# Side-chain swaps in a nanobody against a four helix bundle protein

The target is a four helix bundle protein, possibly one domain of it: MYEEISKLIAFQKAHELVIELYKITAHFPREEIYSLTSQLRRSTASVPSNIVEGRARETNAEYKRFLIIARGSIEETRYHLLLSRDLKYISAEQYQNLENKACEVSKMLNALIKKINS

The starting nanobody, numbered sequentially like the target: EVQLVESGGGVVQPGGSLRLSCAASGSSGRILIMAWYRQAPGKQRELVALIDSTIGTISADSVKGRFTISRVNAKDTVYLQMNSLRPEDTALYYCYMLQLIGDTGDDYWGQGTLVTVSS

A model of the two together, with the target as the first chain:
């Protein structure tokens, strides 16, 4: 019950974050196309991708492994968001909004990982 | 301590309507979702509808267009408006809440409210 609904919501929140970041990074300087823009889009898209991949696995150990990868990817995204603010590519208000969303996804993934261990 | 109190269940004829309510009290963390589940005799408990402050609502395919989940005034109270009820909707309906306190997720269940659809 908890795992089923938590997976669904974590995936949807992560997916919406991906869409939002694609829109925001479309306005980043052209010199970032193969650098920060690419890295931010990749790390963020990896989150819902790994949630879906883990859902398809047959064992809890494999499922947990993909959730841990997703958690790593959301933390990488959080760093790139901080960097984007400090480089002035996004405003402090945009950063705080995106950071809050990423933090919530991170906490949900942590909670899921804990539940699988029990 | 979190408590979920359901009300609104009862006996109704096919095609009728009911409105379930669930009041949450004692929550101390961030409420991620509130939801309604149901369990018919001999069946597994299944999600009926959920509501999340950022994503909105999600409903099971079997109830889309007939059931609506809602929250009133951003309170810890959720409703399930059930229209066009069918005999297969007969079940014990449970309120569910998921909250995060830090990195710890906890879920809570109400005791359930019985909905019986029969002629």
């Amino acid at each position: 019950m908890y795992e089923e609904i938590s997976k669904l919501i974590a995936f949807q929140k992560a997916h919406e974050l991906v869409i939002e970041l694609y829109k925001i990074t479309a306005h980043f300087p052209r010199e970032e196309i193969y650098s920060l823009t690419s890295q931010l889009r990749r790390s963020t898209a990896s989150v819902p991708s790994n949630i879906v991949e883990g859902r398809a696995r047959e064992t809890n150990a494999e499922y947990k492994r993909f959730l841990i990868i997703a958690r790593g990817s959301i933390e990488e995204t959080r760093y790139h968001l901080l960097l984007s603010r400090d480089l002035k590519y996004i405003s402090a208000e945009q950063y705080q909004n995106l950071e809050n969303k990423a933090c919530e996804v991170s906490k949900m993934l942590n909670a899921l990982i804990k539940k699988i261990n029990s | 301590e979190v408590q979920l109190v359901e009300s609104g269940g009862g006996v109704v004829q096919p095609g009728g309507s009911l409105r379930l309510s669930c009041a949450a009290s004692g929550s101390s963390g961030r409420i991620l979702i509130m939801a309604w589940y149901r369990q018919a005799p001999g069946k597994q408990r299944e999600l009926v509808a959920l509501i999340d402050s950022t994503i909105g609502t999600i409903s099971a395919d079997s109830v889309k267009g007939r059931f609506t989940i809602s929250r009133v005034n951003a309170k810890d109270t959720v409703y399930l408006q059930m229209n066009s009820l069918r005999p297969e909707d007969t079940a014990l309906y449970y309120c569910y809440m998921l909250q995060l306190i830090g990195d710890t997720g906890d879920d809570y269940w109400g005791q359930g409210t019985l909905v019986t659809v029969s002629s």

Every structure and binding effect here is a computational prediction, and nothing was measured.

## I31L

I31L left the predicted interface less stable than that of the starting nanobody, which remained the reference, the best design so far. This CDR1 isoleucine had no steady contact with the target, yet the leucine mutant could not be docked with confidence. The contacts offered no explanation.

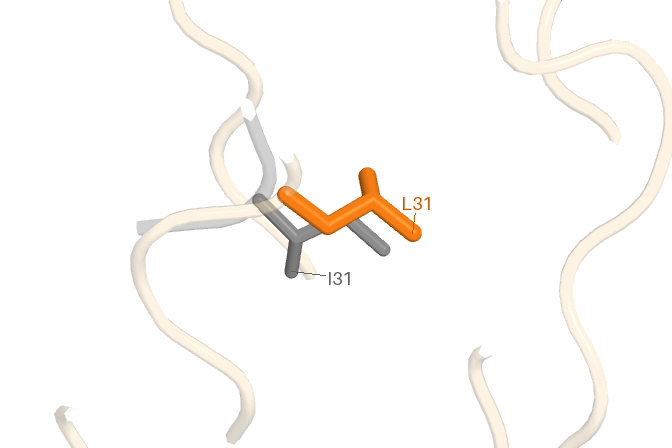
I31L, with no target residue close enough to draw; close-ups show old side chains in gray, new ones in orange and target residues in blue. Only one of the repeated predictions is pictured each time, with dashes for its possible hydrogen bonds; only those that persist from model to model count as bonds in the text.

## G102Y + D107I

For predicted binding, G102Y + D107I was highly detrimental. In CDR3, G102 had grazed target K107, while D107 had rested against target Y2. The mutant had no reliable pose. Replacing a flexible glycine or removing a charge could each have unsettled the loop.

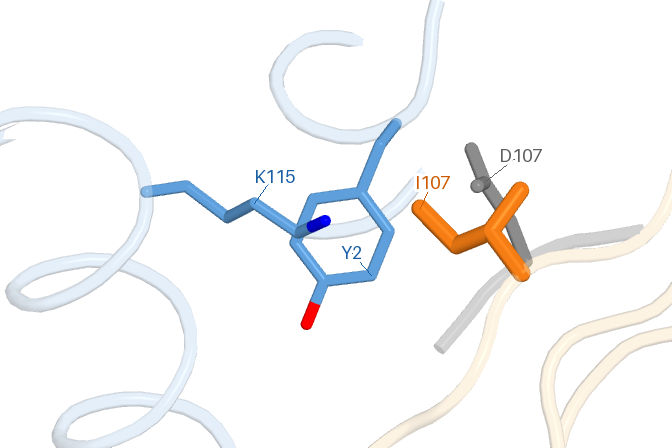
D107I laid onto the reference pose, with target Y2 and K115.

## I55R

The prediction for I55R was much weaker binding. In CDR2, I55 had packed against target I9, Q12 and K13, and with arginine the placement became uncertain. A compact hydrophobic group probably suited that patch better than a long, positive side chain next to a lysine.

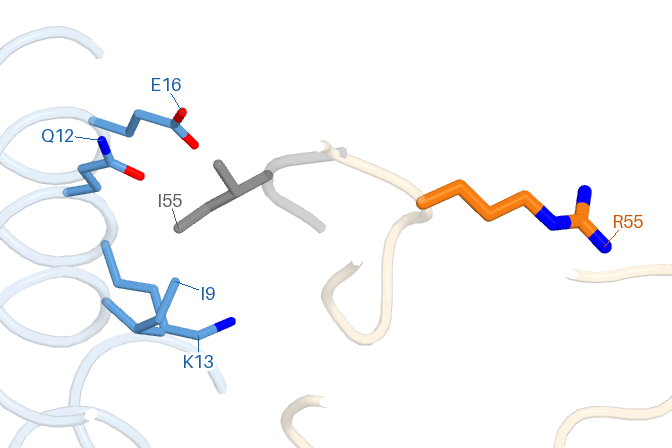
I55R laid onto the reference pose, with target I9, Q12, K13 and E16.

## L100D

The modelled interface was far less stable after L100D. This CDR3 leucine had leaned on target K107, so an acid might have seemed a natural partner, but no convincing complex emerged. Lysine also has a greasy stem, and nonpolar packing apparently mattered more here than opposite charge.

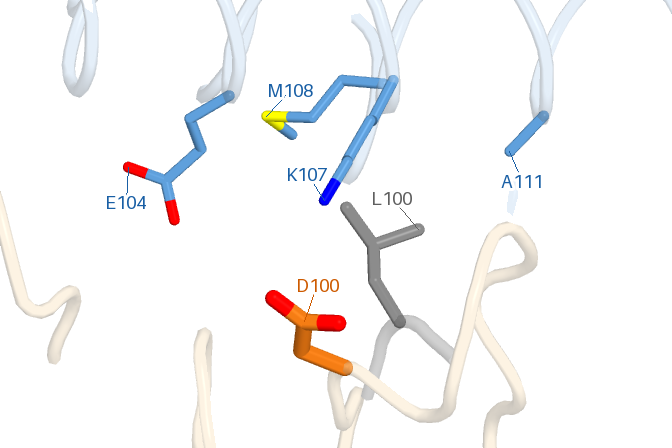
L100D laid onto the reference pose, with target E104, K107, M108 and A111.

## L50G + I58T + L100V

L50G + I58T + L100V hurt predicted binding. In CDR2, L50 had covered target I5 and I9, and I58 had brushed target L8 and Q12; in CDR3, L100 had met target K107. Each swap removed nonpolar surface, which may together explain why the pose became unreliable.

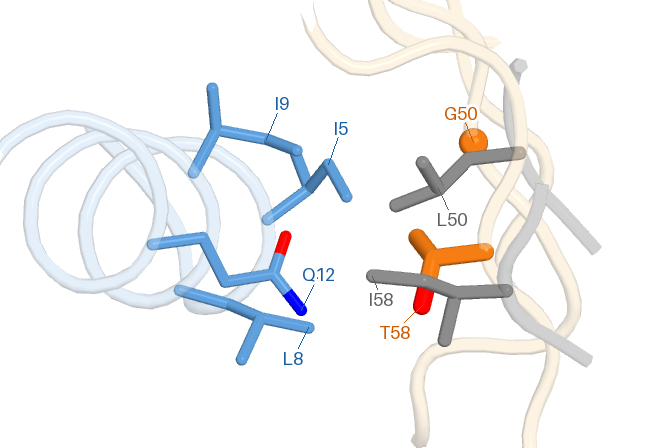
L50G and I58T, with target I5, L8, I9 and Q12.

## L100F + G102N

L100F + G102N was predicted to reduce binding sharply. Both CDR3 positions had faced target K107, the glycine only glancingly, and the mutant found no clear placement. The ring may have been too bulky, or the loop may have needed its glycine.

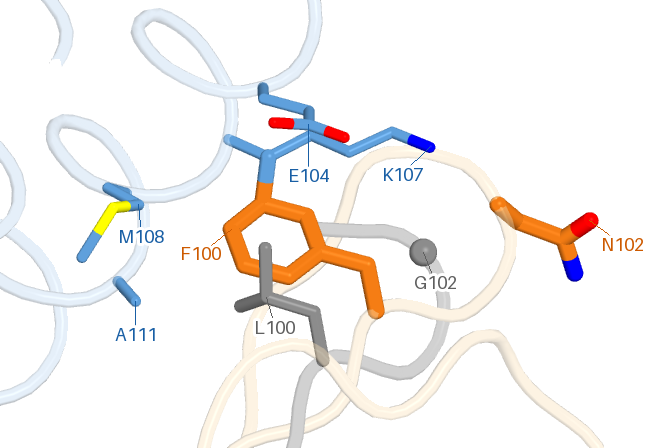
L100F and G102N, with target E104, K107, M108 and A111.

## I55T + G105Q

With I55T + G105Q, computed interface stability fell a long way, and the docking was doubtful. Threonine offered less hydrophobic surface to target I9, Q12 and K13 than I55 had. Glutamine added bulk in CDR3, where G105 had skimmed target Y2, A111 and K115. Either could have been responsible.

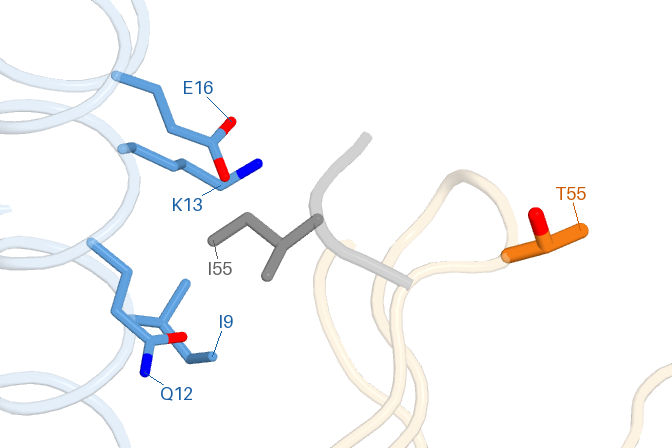
I55T laid onto the reference pose, with target I9, Q12, K13 and E16.

## I33F

I33F was detrimental to predicted binding. This CDR1 isoleucine had nestled against target I5 and I9, whereas phenylalanine gave no dependable pose. Both are hydrophobic, so the ring's size or shape was the likelier problem.

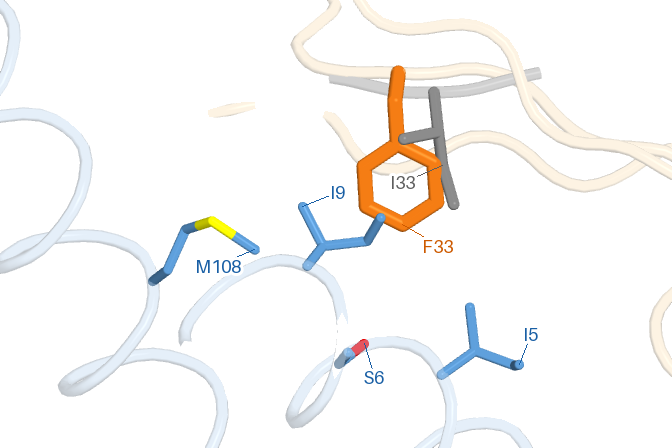
I33F, with target I5, S6, I9 and M108.

## L50Y + D52Y + D103I

Expected binding dropped steeply with L50Y + D52Y + D103I. L50 had packed on target I5 and I9, its CDR2 neighbour D52 had formed a salt bridge with target K13, and D103 in CDR3 had touched target K107 and N110. Adding rings while removing acids near lysines plausibly left the mutant without a settled position.

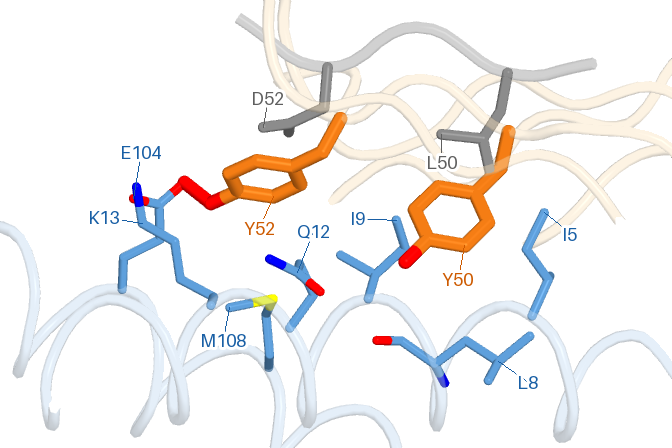
L50Y and D52Y, with target residues including I5, I9 and K13.

## L32G + D52N + Y96M

The predicted complex was much less stable after L32G + D52N + Y96M, and its arrangement was unclear. Glycine removed the CDR1 side chain lying on target E104 and M108, asparagine removed the charge paired with target K13, and methionine replaced the CDR3 ring against target I5. The blame could not be divided.

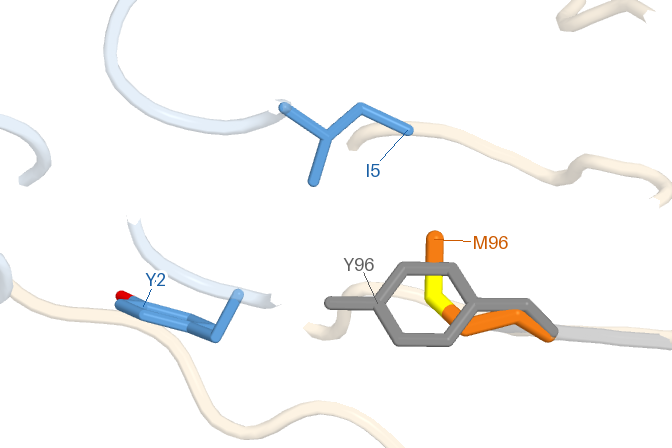
Y96M laid onto the reference pose, with target Y2 and I5.

## L98I + Q99R + L100I

L98I + Q99R + L100I, all in CDR3, benefited predicted binding and became the reference. I98 kept leucine's contact with target Y2 and also reached target I5. I100 packed on target M108 and A111 instead of K107. R99, like the glutamine before it, made no steady contact.

Elsewhere, binder Y96 gained packing on target M1 and a hydrogen bond to the backbone of target Y2, and the backbone of binder G105 hydrogen-bonded to target K115. Binder R30 lost its salt bridge to target E104, and binder R45 left target M1. Isoleucine branches closer to the backbone than leucine, which may have seated the loop better, though no swap was tested alone.

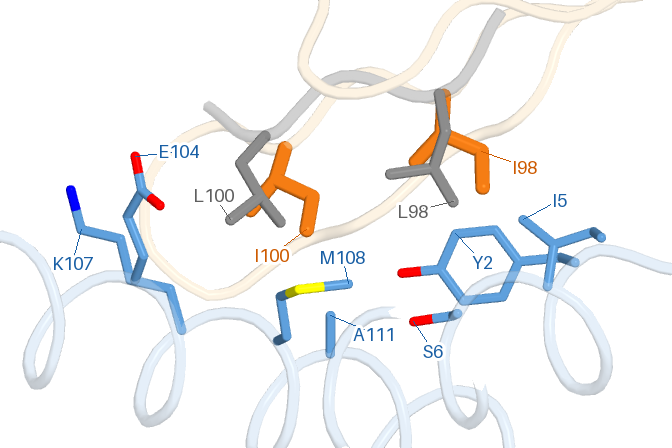
L100I and L98I, with target residues including Y2, I5, M108 and A111.

## I31L + A35V

The prediction for I31L + A35V was stronger binding, and both CDR1 swaps were carried forward. L31 packed against target E104, where isoleucine had made no steady contact. Neither alanine nor valine at 35 consistently touched the target. Meanwhile, binder L32 lost target M108 and binder I33 lost target I5.

I31L alone had been unfavorable in the starting nanobody, so the difference presumably came from V35, the altered CDR3, or both.

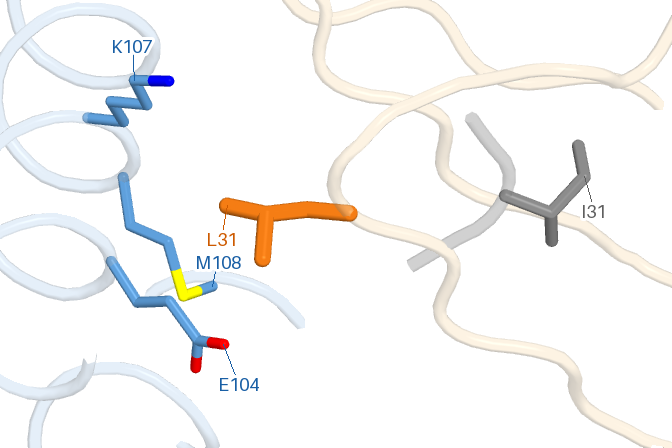
I31L, with the old binder laid onto the new pose, beside target E104, K107 and M108.

## L31F + I98V

L31F + I98V made the modelled interface far less stable. F31 gave up leucine's packing on target E104, and the shorter V98 held target Y2 but no longer reached target I5. Binder T54 also lost a hydrogen bond to target E104. New packing by binder L32 on target M108 and binder L50 on target I5 apparently could not compensate.

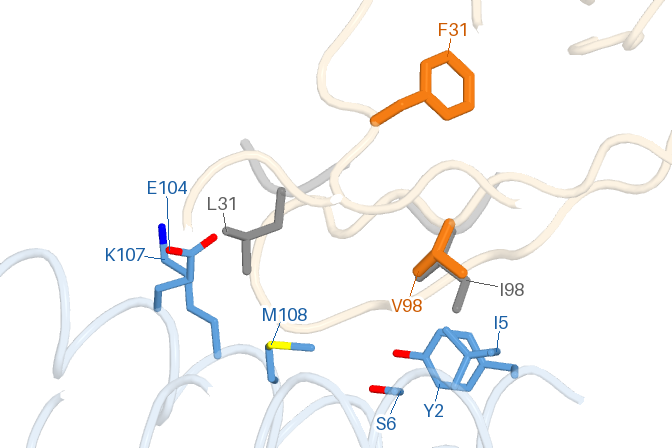
I98V and L31F, with target residues including Y2, I5 and E104.

## I98Y + D103R

I98Y + D103R badly damaged predicted binding and left no trustworthy pose. I98 had fitted against target Y2 and I5, while D103 had packed against and hydrogen-bonded to target N110. Tyrosine may have crowded the first site, and arginine brought positive charge toward a lysine-rich helix.

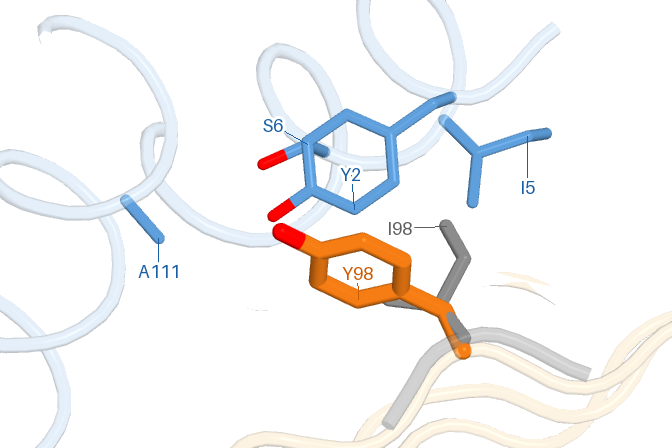
I98Y laid onto the reference pose, with target Y2, I5, S6 and A111.

## L50P + I98L + D106W

L50P + I98L + D106W was expected to bind much more weakly, and its docking was unresolved. L50 had touched target I9, I98 had touched target Y2 and I5, and D106 in CDR3 had only grazed target Y2 and K115. Proline could have distorted the binder's strand, but the return to leucine and the bulky tryptophan were also suspects.

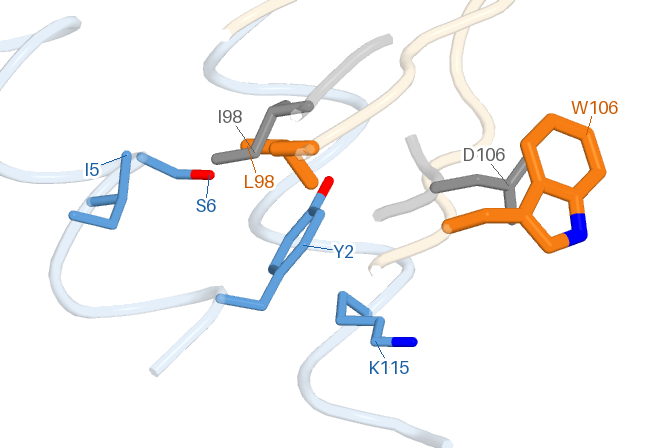
I98L and D106W, with target Y2, I5, S6 and K115.

## L31Y + D52Y + Y96F

Predicted stability fell heavily after L31Y + D52Y + Y96F, with no credible placement. Tyrosines replaced the leucine on target E104 and the acid paired with target K13. Y96 had packed on target M1 and bonded to the backbone of target Y2, and phenylalanine lacks the hydroxyl that probably made that bond. Any of these might have mattered.

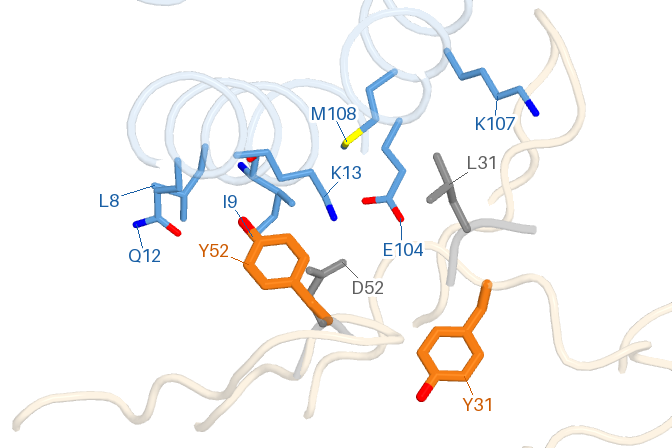
D52Y and L31Y laid onto the reference pose, with target residues including K13 and E104.

## T54S + G105Y

For computed binding, T54S + G105Y was a large setback, and the pose was uncertain. T54 in CDR2 had hydrogen-bonded to target K13 and E104, and the G105 backbone to target K115. Serine keeps a hydroxyl, so tyrosine in place of glycine seemed the more disruptive swap, though that was not isolated.

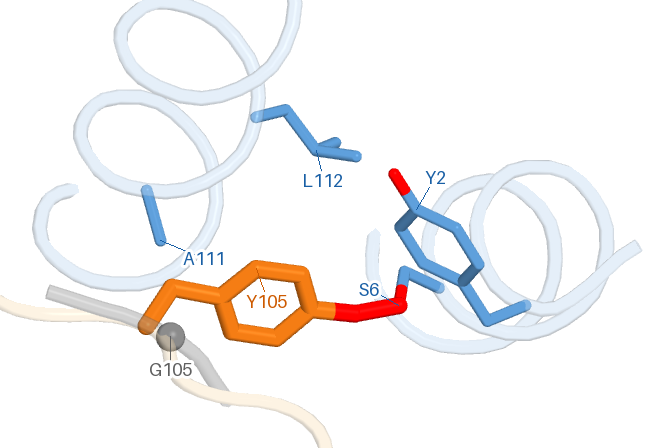
G105Y, with target Y2, S6, A111 and L112.

## L50V

L50V enhanced predicted binding and became the reference. Valine kept leucine's packing on target I9, while binder I33 gained contact with target M108. Binder D52 also came close to target E104, a potentially repulsive pairing. A smaller side chain that remained hydrophobic may have let the surfaces settle together.

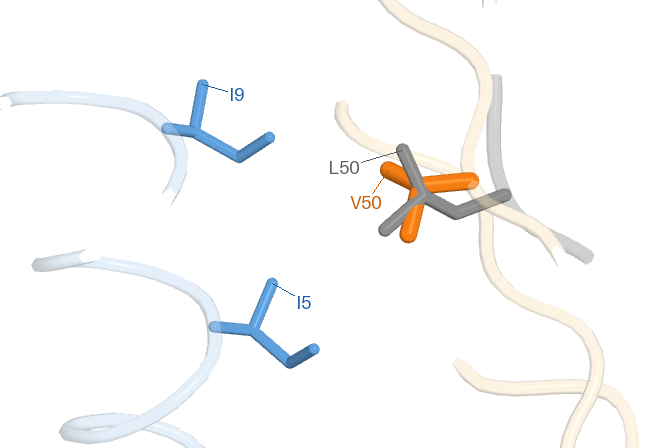
L50V, with target I5 and I9.

## What this target wants from a binder

The best design carried I31L + A35V + L50V + L98I + Q99R + L100I. It had a confidently modelled interface and far better predicted binding than the start.

Its sequence: EVQLVESGGGVVQPGGSLRLSCAASGSSGRLLIMVWYRQAPGKQRELVAVIDSTIGTISADSVKGRFTISRVNAKDTVYLQMNSLRPEDTALYYCYMIRIIGDTGDDYWGQGTLVTVSS

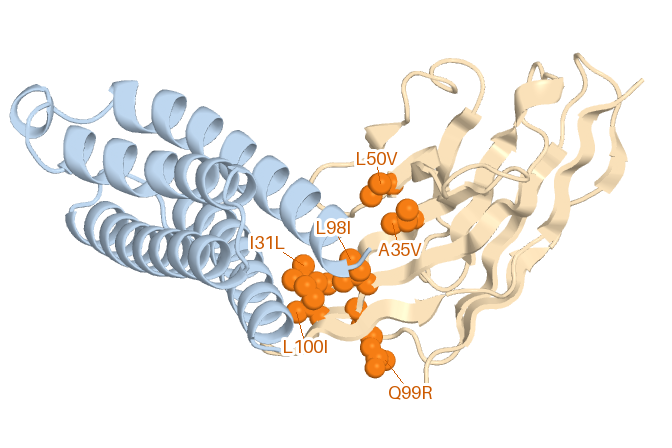
The final complex, with the target in pale blue, the binder in pale orange and side chains that differ from the start as orange spheres.

The predictions favored compact, branched hydrophobic side chains across the target's helices. Binder I33, V50 and I55 gathered around target I9, binder V35 and I98 met target I5, and binder I100 covered target M108 and A111. Binder L31 packed on target E104, while binder aromatics Y37, Y96 and W109 surrounded target M1.

Polar partners completed the modelled fit: an acid at binder 52 for target K13, a hydroxyl at 54 for target K13 and E104, tyrosine at 96 for the target Y2 backbone, aspartate at 103 for target N110, and glycine at 105, whose backbone bonded to target K115.

The clearest things to avoid, from single swaps, were arginine at binder 55, aspartate at 100 and phenylalanine at 33. Mutants that added rings elsewhere, replaced CDR3 glycines or removed D52 also fared poorly in the predictions, but always with other swaps present. Even among hydrophobic side chains, the predictions depended on exact shape and on the surrounding sequence.